# An antibody Fv against a bacterial CPCC domain protein

The starting design is an antibody Fv modelled against a bacterial cysteine-rich CPCC domain-containing protein. It sits on a surface made mostly of loops, where hydrophobic side chains lie among acidic ones.

Target: MKYKCLCCGNYTLPVEPEAAVAFICPVCYWENDVFISSENEPSDENRSLTLLQARENYKKYGACRVELVQYARKPTEDELTGPK

Starting design: VH: QVQLVQSGAEVKKPGSSVKVSCKASGGSFSKVLISWVRQAPGQGLEYLGWIYSYILVTKYNEKFKGRVTITADKSTSTAYMELSSLRSEDTAVYYCAREDIGGSGGSFEIQYWGQGTMVTVSS VL: DVVMTQSPLSLPVTLGQPASISCRSSQSFLHPDGNSRLYWFQQRPGQSPRRLIYKVSNRDSGVPDRFSGSGSGTDFTLKISRVEAEDVGVYYCMQRRGSIPTFGQGTKLEIK

Co-folded model of the target and the binder:
């Protein structure tokens, strides 16, 4: 079963976000951070970027940070539609 | 009644490596952090890093980068910490600790400690 | 790089008297939800550390109510209302802002 990445919204997480410790989303390259408690909190694991900033970056560049665009990719069909 | 049982004391020479084991019992080994903390004689606590048992992801204290390696074996519910290029300053008691995520919306936090493993580095 | 500074480092106390241990962080880490990740541990002589207080002020199971934690921002305090002989040991604060926590230097509590 796949779960939504908190940054890009694609179904890339292998477990619920609360349990996806340090998992890097293969689409947007956001590293899931269980040590932050809000979308406004800087994530030390993501170079002090907040989720809000990362979501804006994804919409603009296709990755959570502009320097990671070369590693990001488009989601697969299954990642877009999620579990059936 | 979670228990963490560590391997026995070790005496090592400078430049060698040590690997300490930490076997968990009395609870699920799924979805926990196993942390490693050391304490030099007469000194305070120093955090080394952790492994997340479910997907085997690790994080290390930058101070020890390149010298510490943490692993786990799910089939035996055992975590391991290996410290390489040992120096006399690495003489310490090495503890493992288990962290469970708290209730809904909680964060991982140290709750259970192993008994400690004395590692002595001397020529 | 959050540095946790404890005061005092050595705390001789008369049995039955109160004790107070201070922990100060080099950076504020008050979360937007008001929940600071600040912990207190007790290490009795010859034993592994034991958690006393989690998230500033919550006593762990089995911890006597003479122990209390308080504070916010950069300043935190552990108080023991009446020190007992079994309280001898070293007390550590710990913060967990990110994935790697840091400990204070420890405060050695002794009966004088």
């Amino acid at each position: 079963m796949k779960y939504k990445c908190l940054c890009c919204g694609n179904y890339t997480l292998p477990v619920e976000p609360e349990a996806a410790v340090a998992f890097i989303c293969p689409v947007c390259y956001w590293e899931n951070d269980v040590f932050i408690s809000s979308e406004n909190e800087p994530s030390d694991e993501n170079r002090s970027l907040t989720l809000l900033q990362a979501r804006e970056n994804y919409k603009k560049y296709g990755a959570c940070r502009v320097e990671l665009v070369q590693y990001a990719r488009k989601p697969t069909e299954d990642e877009l539609t999620g579990p059936k | 009644q979670v228990q963490l049982v560590q391997s026995g004391a070790e005496v090592k020479k400078p430049g060698s490596s040590v690997k300490v084991s930490c076997k968990a019992s009395g609870g699920s080994f799924s979805k926990v952090l196993i942390s490693w903390v050391r304490q030099a004689p007469g000194q305070g606590l120093e955090y080394l890093g952790w492994i997340y048992s479910y997907i085997l992801v690790t994080k290390y204290n930058e101070k020890f980068k390149g010298r510490v390696t943490i692993t786990a074996d799910k089939s035996t519910s055992t975590a391991y910490m290996e410290l390489s290029s040992l120096r006399s300053e690495d003489t310490a008691v090495y503890y493992c600790a288990r962290e469970d995520i708290g209730g809904s919306g909680g964060s991982f936090e140290i709750q259970y400690w192993g008994q400690g493993t004395m590692v002595t580095v001397s020529s | 790089d959050v540095v946790m500074t404890q005061s005092p480092l050595s705390l001789p106390v008369t049995l039955g008297q109160p004790a107070s241990i201070s922990c100060r962080s080099s950076q504020s880490f008050l979360h937007p939800d008001g929940n600071s990740r600040l912990y207190w541990f007790q290490q009795r002589p010859g034993q592994s550390p034991r958690r006393l207080i989690y998230k500033v002020s919550n006593r762990d199971s089995g911890v006597p109510d003479r122990f209390s934690g308080s504070g916010s921002g950069t300043d935190f305090t552990l108080k023991i209302s009446r020190v007992e002989a079994e309280d001898v040991g070293v007390y550590y604060c710990m913060q967990r802002r990110g994935s790697i926590p840091t400990f204070g230097q420890g405060t050695k509590l002794e009966i004088k």

All structures and binding effects here are computed, not measured. Numbering runs sequentially along each chain, with HC and LC marking the binder's heavy and light chains.

HC W50, Y52, Y54 and V57, all in CDR-H2, between them cover target V15, A19, V21 and A22, and HC Y52 hydrogen-bonds to the backbone of target A19. HC F108, LC R96 and LC S99 gather around target F35, whose backbone bonds to LC R37. Among the target's acids, E31 and E45 pair with HC K59, while E41 and E45 hydrogen-bond to LC H31 and LC S99, respectively.

## CDR-L3 and the acidic patches

Step 1 swaps S to G at HC position 107 and G to R at LC position 98. With both, the binder likely ranks above the starting design. LC G98 only grazes target F35 and D44, whereas the arginine lies against D44 and forms a salt bridge. Its neighbour LC R97 gains a bridge to target E41, and HC 107 stays marginal. Charge pairing is the plausible cause, though neither swap is tested alone. Both carry forward into the parent, the best design so far, on which each step builds.

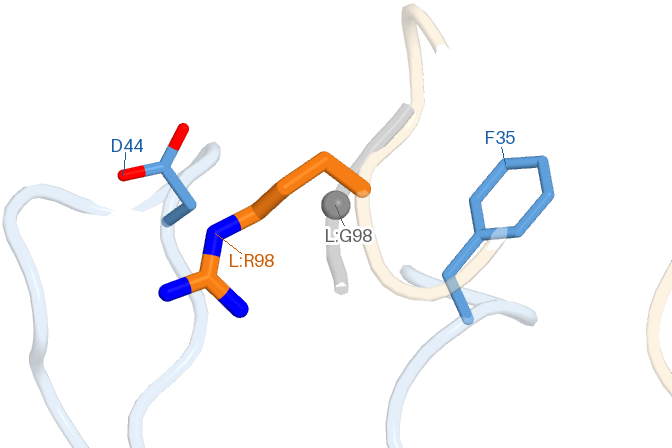
G to R at LC position 98 near target F35 and D44, with the old residue gray, the new one orange and the target's residues blue. Each close-up shows one of several predicted models, with close polar atoms joined by dashes; the discussion ignores those that don't recur across predictions.

Carrying K to Y at HC position 31, the step 2 binder is predicted to be essentially unchanged in binding. A salt bridge to target E16 gives way to packing against V15, and HC L33 settles onto target F35. The trade looks even, and the parent stays.

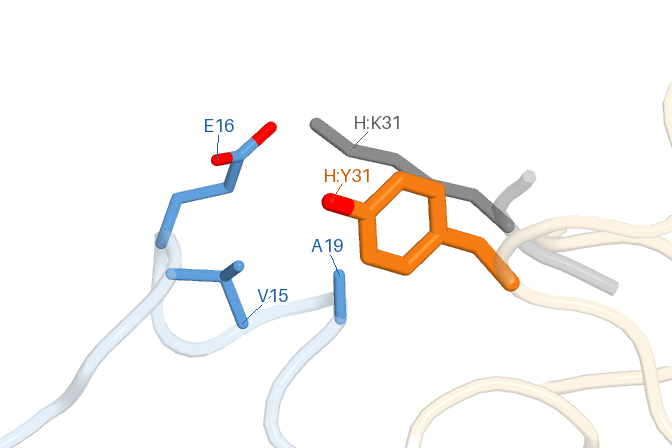
K to Y at HC position 31, with target V15, E16 and A19.

The step 3 variant, Y to D at HC position 52 with R to I at LC position 97, is a far weaker predicted binder than the parent. It cannot be placed reliably, so only the old contacts guide us. The tyrosine covers target A19 and V21, a nonpolar spot that should suit aspartate poorly, and the arginine pairs with target E41. This step cannot separate the two losses.

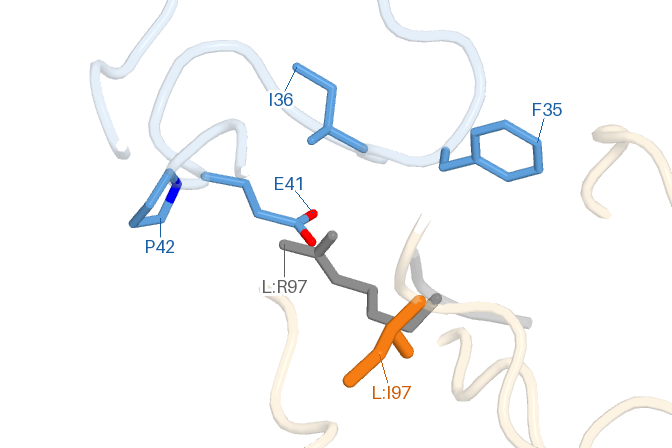
R to I at LC position 97, laid onto the parent's pose, with target F35, I36, E41 and P42.

With R to F at LC position 98 in step 4, the binder likely ranks below the parent. Its pose is uncertain, but phenylalanine cannot form the salt bridge to target D44, which suggests that bulk is no substitute for charge here.

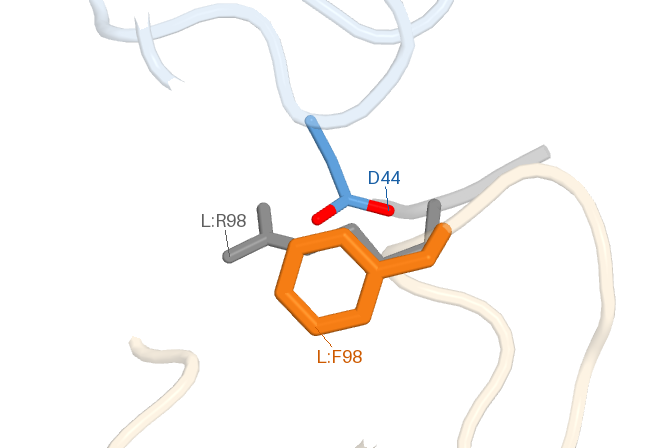
R to F at LC position 98, beside target D44.

## The light chain around target F35

Step 5 swaps R to H at LC position 37, leaving predicted binding about unchanged. The arginine rests against target F35 and bonds to its backbone, while the shorter histidine makes no lasting contact. HC K59 adds packing against target E45. The arginine's contacts seem dispensable, but the swap offers no gain and is not kept.

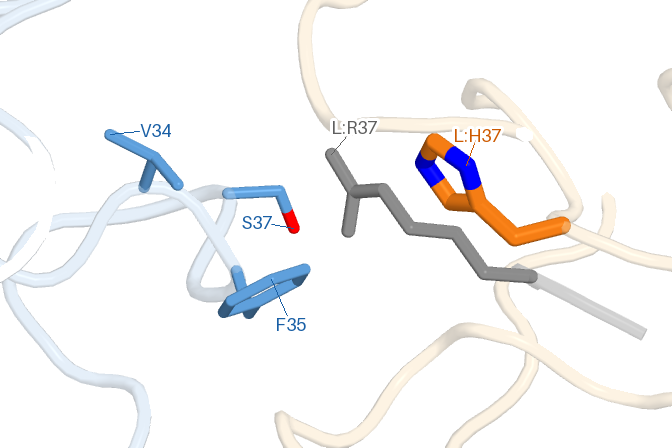
R to H at LC position 37, with target V34, F35 and S37.

The step 6 variant, R to T at LC position 96 with R to K at LC position 98, is expected to bind far more weakly than the parent. No dependable pose emerges. Threonine may be too short to reach target F35, and lysine, though still positive, may fit target D44 less well than arginine. Either or both could be responsible.

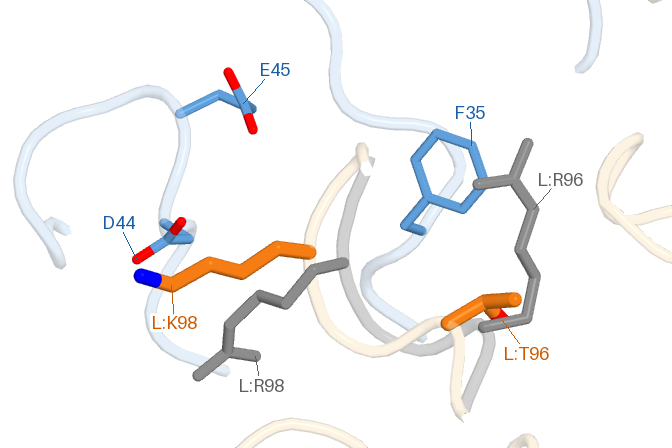
R to T at LC position 96 and R to K at LC position 98, laid onto the parent's pose, with target F35, D44 and E45.

## The heavy chain around target V21

With L to N at HC position 33 and V to I at HC position 57, the step 7 binder likely ranks far below the parent. In the parent, the leucine brushes target V21 and the valine sits against A22. The variant has no trustworthy pose, and these modest contacts do not explain so large a drop.

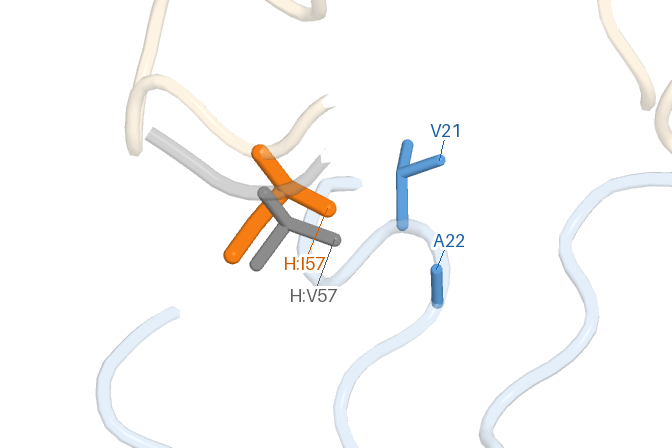
V to I at HC position 57, with target V21 and A22.

Carrying I to F at HC position 55, the step 8 binder is greatly improved in predicted binding. Isoleucine only skims target P14, V21 and F23, whereas phenylalanine packs against all of them and A20. HC L33 also comes to rest on target F35. The larger, flat ring probably fills a hydrophobic patch that isoleucine leaves partly open. This swap is made alone, so it earns the credit, and the variant becomes the parent.

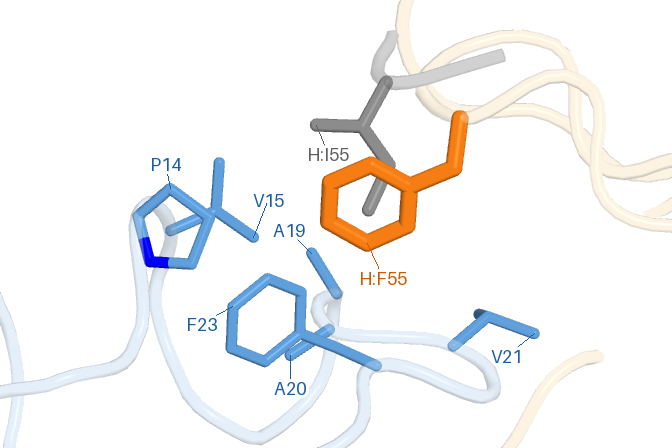
I to F at HC position 55, with target P14, V15, A19, A20, V21 and F23.

The step 9 variant, Y to P at HC position 52 with G to K at HC position 105, is modelled as a far weaker binder than the parent. Proline still meets target V21 but loses the packing and backbone hydrogen bond at A19. Target F35 also loses its contact with HC L33 and its bond to LC R37. Neither residue at HC 105 steadily engages the target, so suspicion falls on the proline, although replacing glycine could also reshape CDR-H3.

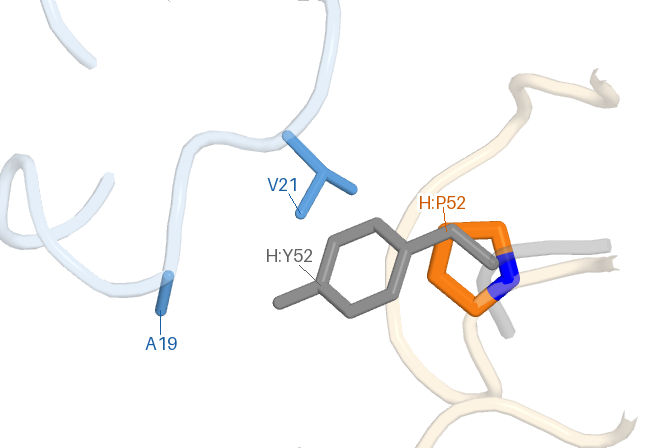
Y to P at HC position 52, with target A19 and V21.

With F to L at HC position 108 and G to S at LC position 34, the step 10 binder likely ranks alongside the parent. Phenylalanine covers target V21 and V34, while leucine covers V34 and F35, and HC L33 gives up its packing on that same F35. The serine just reaches target S37 and E41. A different hydrophobic side chain seems tolerable at HC 108, but neither swap is kept.

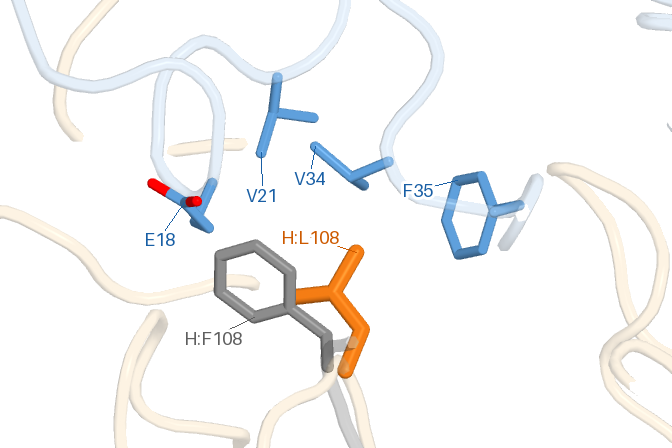
F to L at HC position 108, with target E18, V21, V34 and F35.

## The target's strands and E45

Carrying K to N at HC position 59 and S to Y at LC position 99, the step 11 binder is severely impaired in predicted binding. Its placement is unresolved. Short, neutral asparagine cannot replace the lysine's salt bridges to target E31 and E45, and tyrosine may crowd the spot where serine fits against target F35. The share of each is unknown.

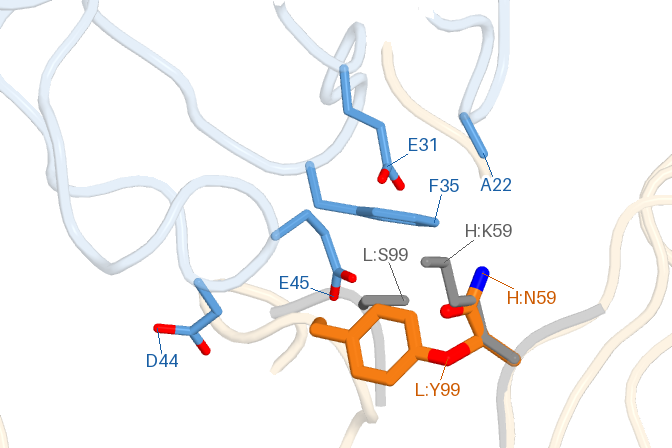
K to N at HC position 59 and S to Y at LC position 99, laid onto the parent's pose, with target A22, E31, F35, D44 and E45.

The step 12 variant, V to W at HC position 57 with I to V at HC position 101, is a weaker predicted binder than the parent. For all its size, tryptophan only brushes target V21 and A22, where valine sits snugly on A22. At HC 101, the shortened side chain leaves target A19 and merely grazes E18. Looser packing at either site could account for the decline.

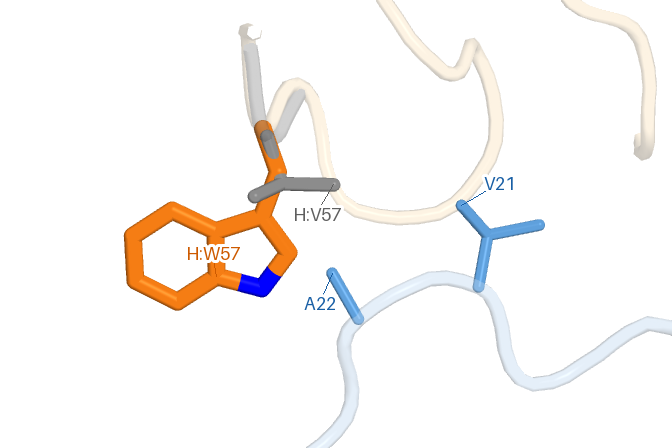
V to W at HC position 57, with target V21 and A22.

## The target loop from V15 to A19

With K to L at HC position 31 and R to L at LC position 97, the step 13 binder likely ranks level with the parent, which stays. Salt bridges to target E16 and E41 disappear, along with packing against V15 and A19, and the leucines make only glancing contacts. LC R37 also loses a bond to the backbone of target V34. Perhaps these bridges gain little more than it costs to strip water from their charges.

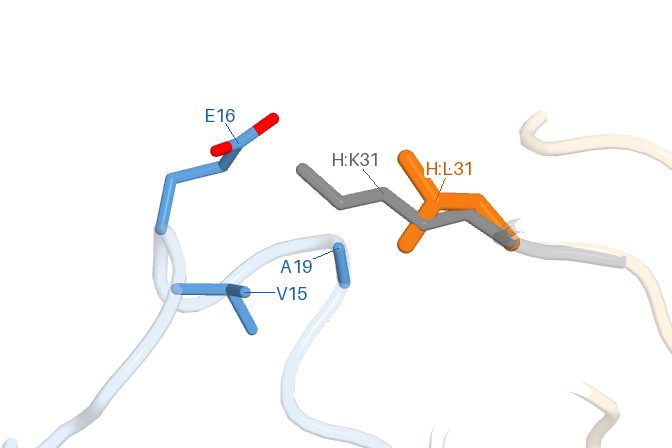
K to L at HC position 31, with target V15, E16 and A19.

Carrying I to R at HC position 101 and P to T at LC position 32, the step 14 binder is improved in predicted binding. Where isoleucine rests on target A19, arginine lies along E18 and forms a salt bridge with E16. The threonine lightly meets target S37, where proline has no stable contact. The backbone of target V34 now bonds to that of HC G107 instead of to LC R37, and HC L33 leaves target F35. A positive charge beside these glutamates is the likeliest benefit, though it is not isolated. Both swaps enter the parent.

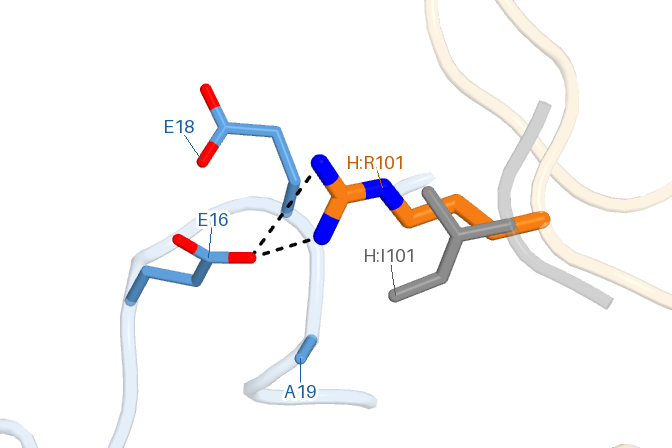
I to R at HC position 101, with target E16, E18 and A19.

The step 15 variant, Y to W at HC position 52, is computed to be a far weaker binder than the parent. Tryptophan packs against target V15, A20 and V21 but lacks tyrosine's bond to the A19 backbone. Its neighbours suffer too: HC F55 comes off target A20 and V21, and HC K31 off target A19. The larger ring apparently disrupts a close fit, so being aromatic is not enough.

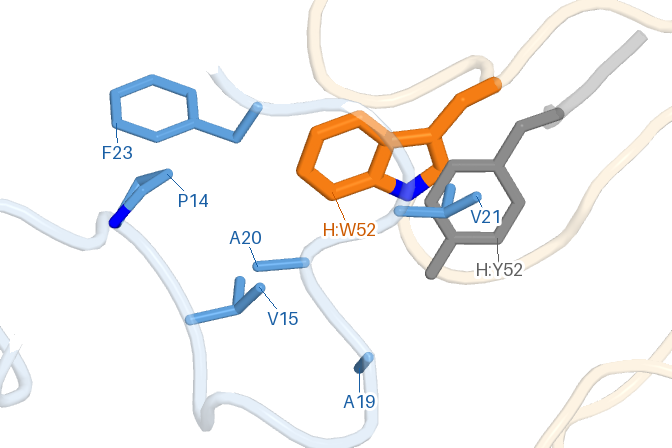
Y to W at HC position 52, with target P14, V15, A19, A20, V21 and F23.

## The light chain rim

With R to I at LC position 97 alone, the step 16 binder likely ranks alongside the parent, and the swap is not kept. The salt bridge to target E41 gives way to faint contact with F35 and E41, and HC G107 loses its bond to target V34. This tolerance points to the aspartate at HC 52 as the main trouble in step 3, though the parent there is different.

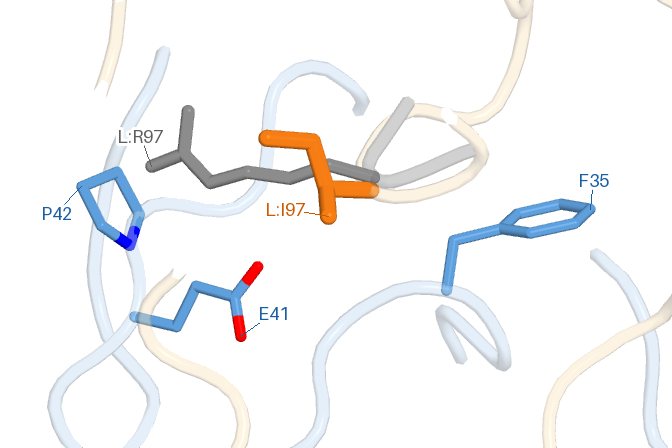
R to I at LC position 97, with target F35, E41 and P42.

Carrying D to S at LC position 33, the step 17 binder is about unchanged in predicted binding. Neither side chain has a lasting hold on the target. HC K31 slips off target A19 and HC G107 loses its bond to target V34, without evident cost. The parent stays.

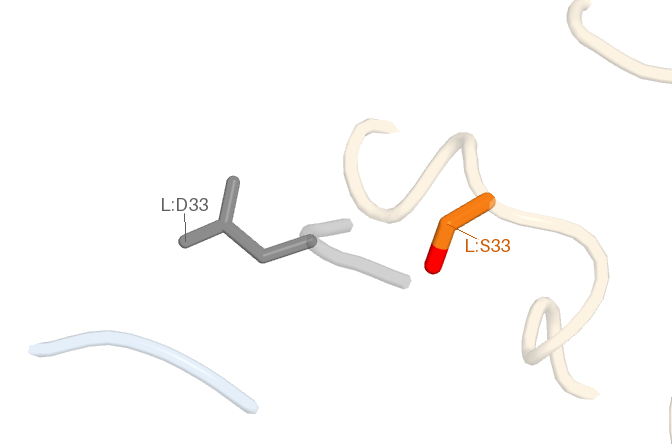
D to S at LC position 33, with the parent laid onto the variant's pose and no target residue near enough to draw.

## What this target wants

The best design of the series comes from step 14. It has a confidently modelled interface and is predicted to bind far better than the start, from which it differs by HC F55, R101 and G107 and LC T32 and R98.

Final design: VH: QVQLVQSGAEVKKPGSSVKVSCKASGGSFSKVLISWVRQAPGQGLEYLGWIYSYFLVTKYNEKFKGRVTITADKSTSTAYMELSSLRSEDTAVYYCAREDRGGSGGGFEIQYWGQGTMVTVSS VL: DVVMTQSPLSLPVTLGQPASISCRSSQSFLHTDGNSRLYWFQQRPGQSPRRLIYKVSNRDSGVPDRFSGSGSGTDFTLKISRVEAEDVGVYYCMQRRRSIPTFGQGTKLEIK

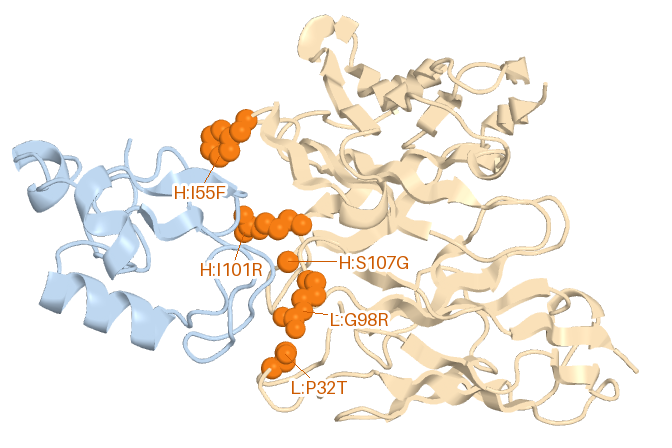
The whole final complex, with the target pale blue, the binder pale orange and side chains that differ from the start as orange spheres.

The predictions favor closely fitted aromatics over the target stretch from P14 to F23. Phenylalanine at HC 55 gives the clearest single gain. HC 52 is best left as tyrosine, which combines packing with a bond to the backbone of target A19; variants bearing aspartate, proline or tryptophan there all fare far worse.

They also favor positive side chains facing particular target acids: arginine at LC 98 for D44 and, on the evidence of paired swaps, arginine at HC 101 for E16 and lysine at HC 59 for E31 and E45. Not every polar contact matters equally, since HC K31, LC R37 and LC R97 can be replaced with little predicted effect.

Around target A22, V34 and F35, the predictions support valine at HC 57, a hydrophobic residue at HC 108, arginine at LC 96 and a small serine at LC 99. Extra bulk at HC 57 or LC 99, a short side chain at LC 96 and a polar one at HC 33 are best avoided, although each is seen only alongside another swap.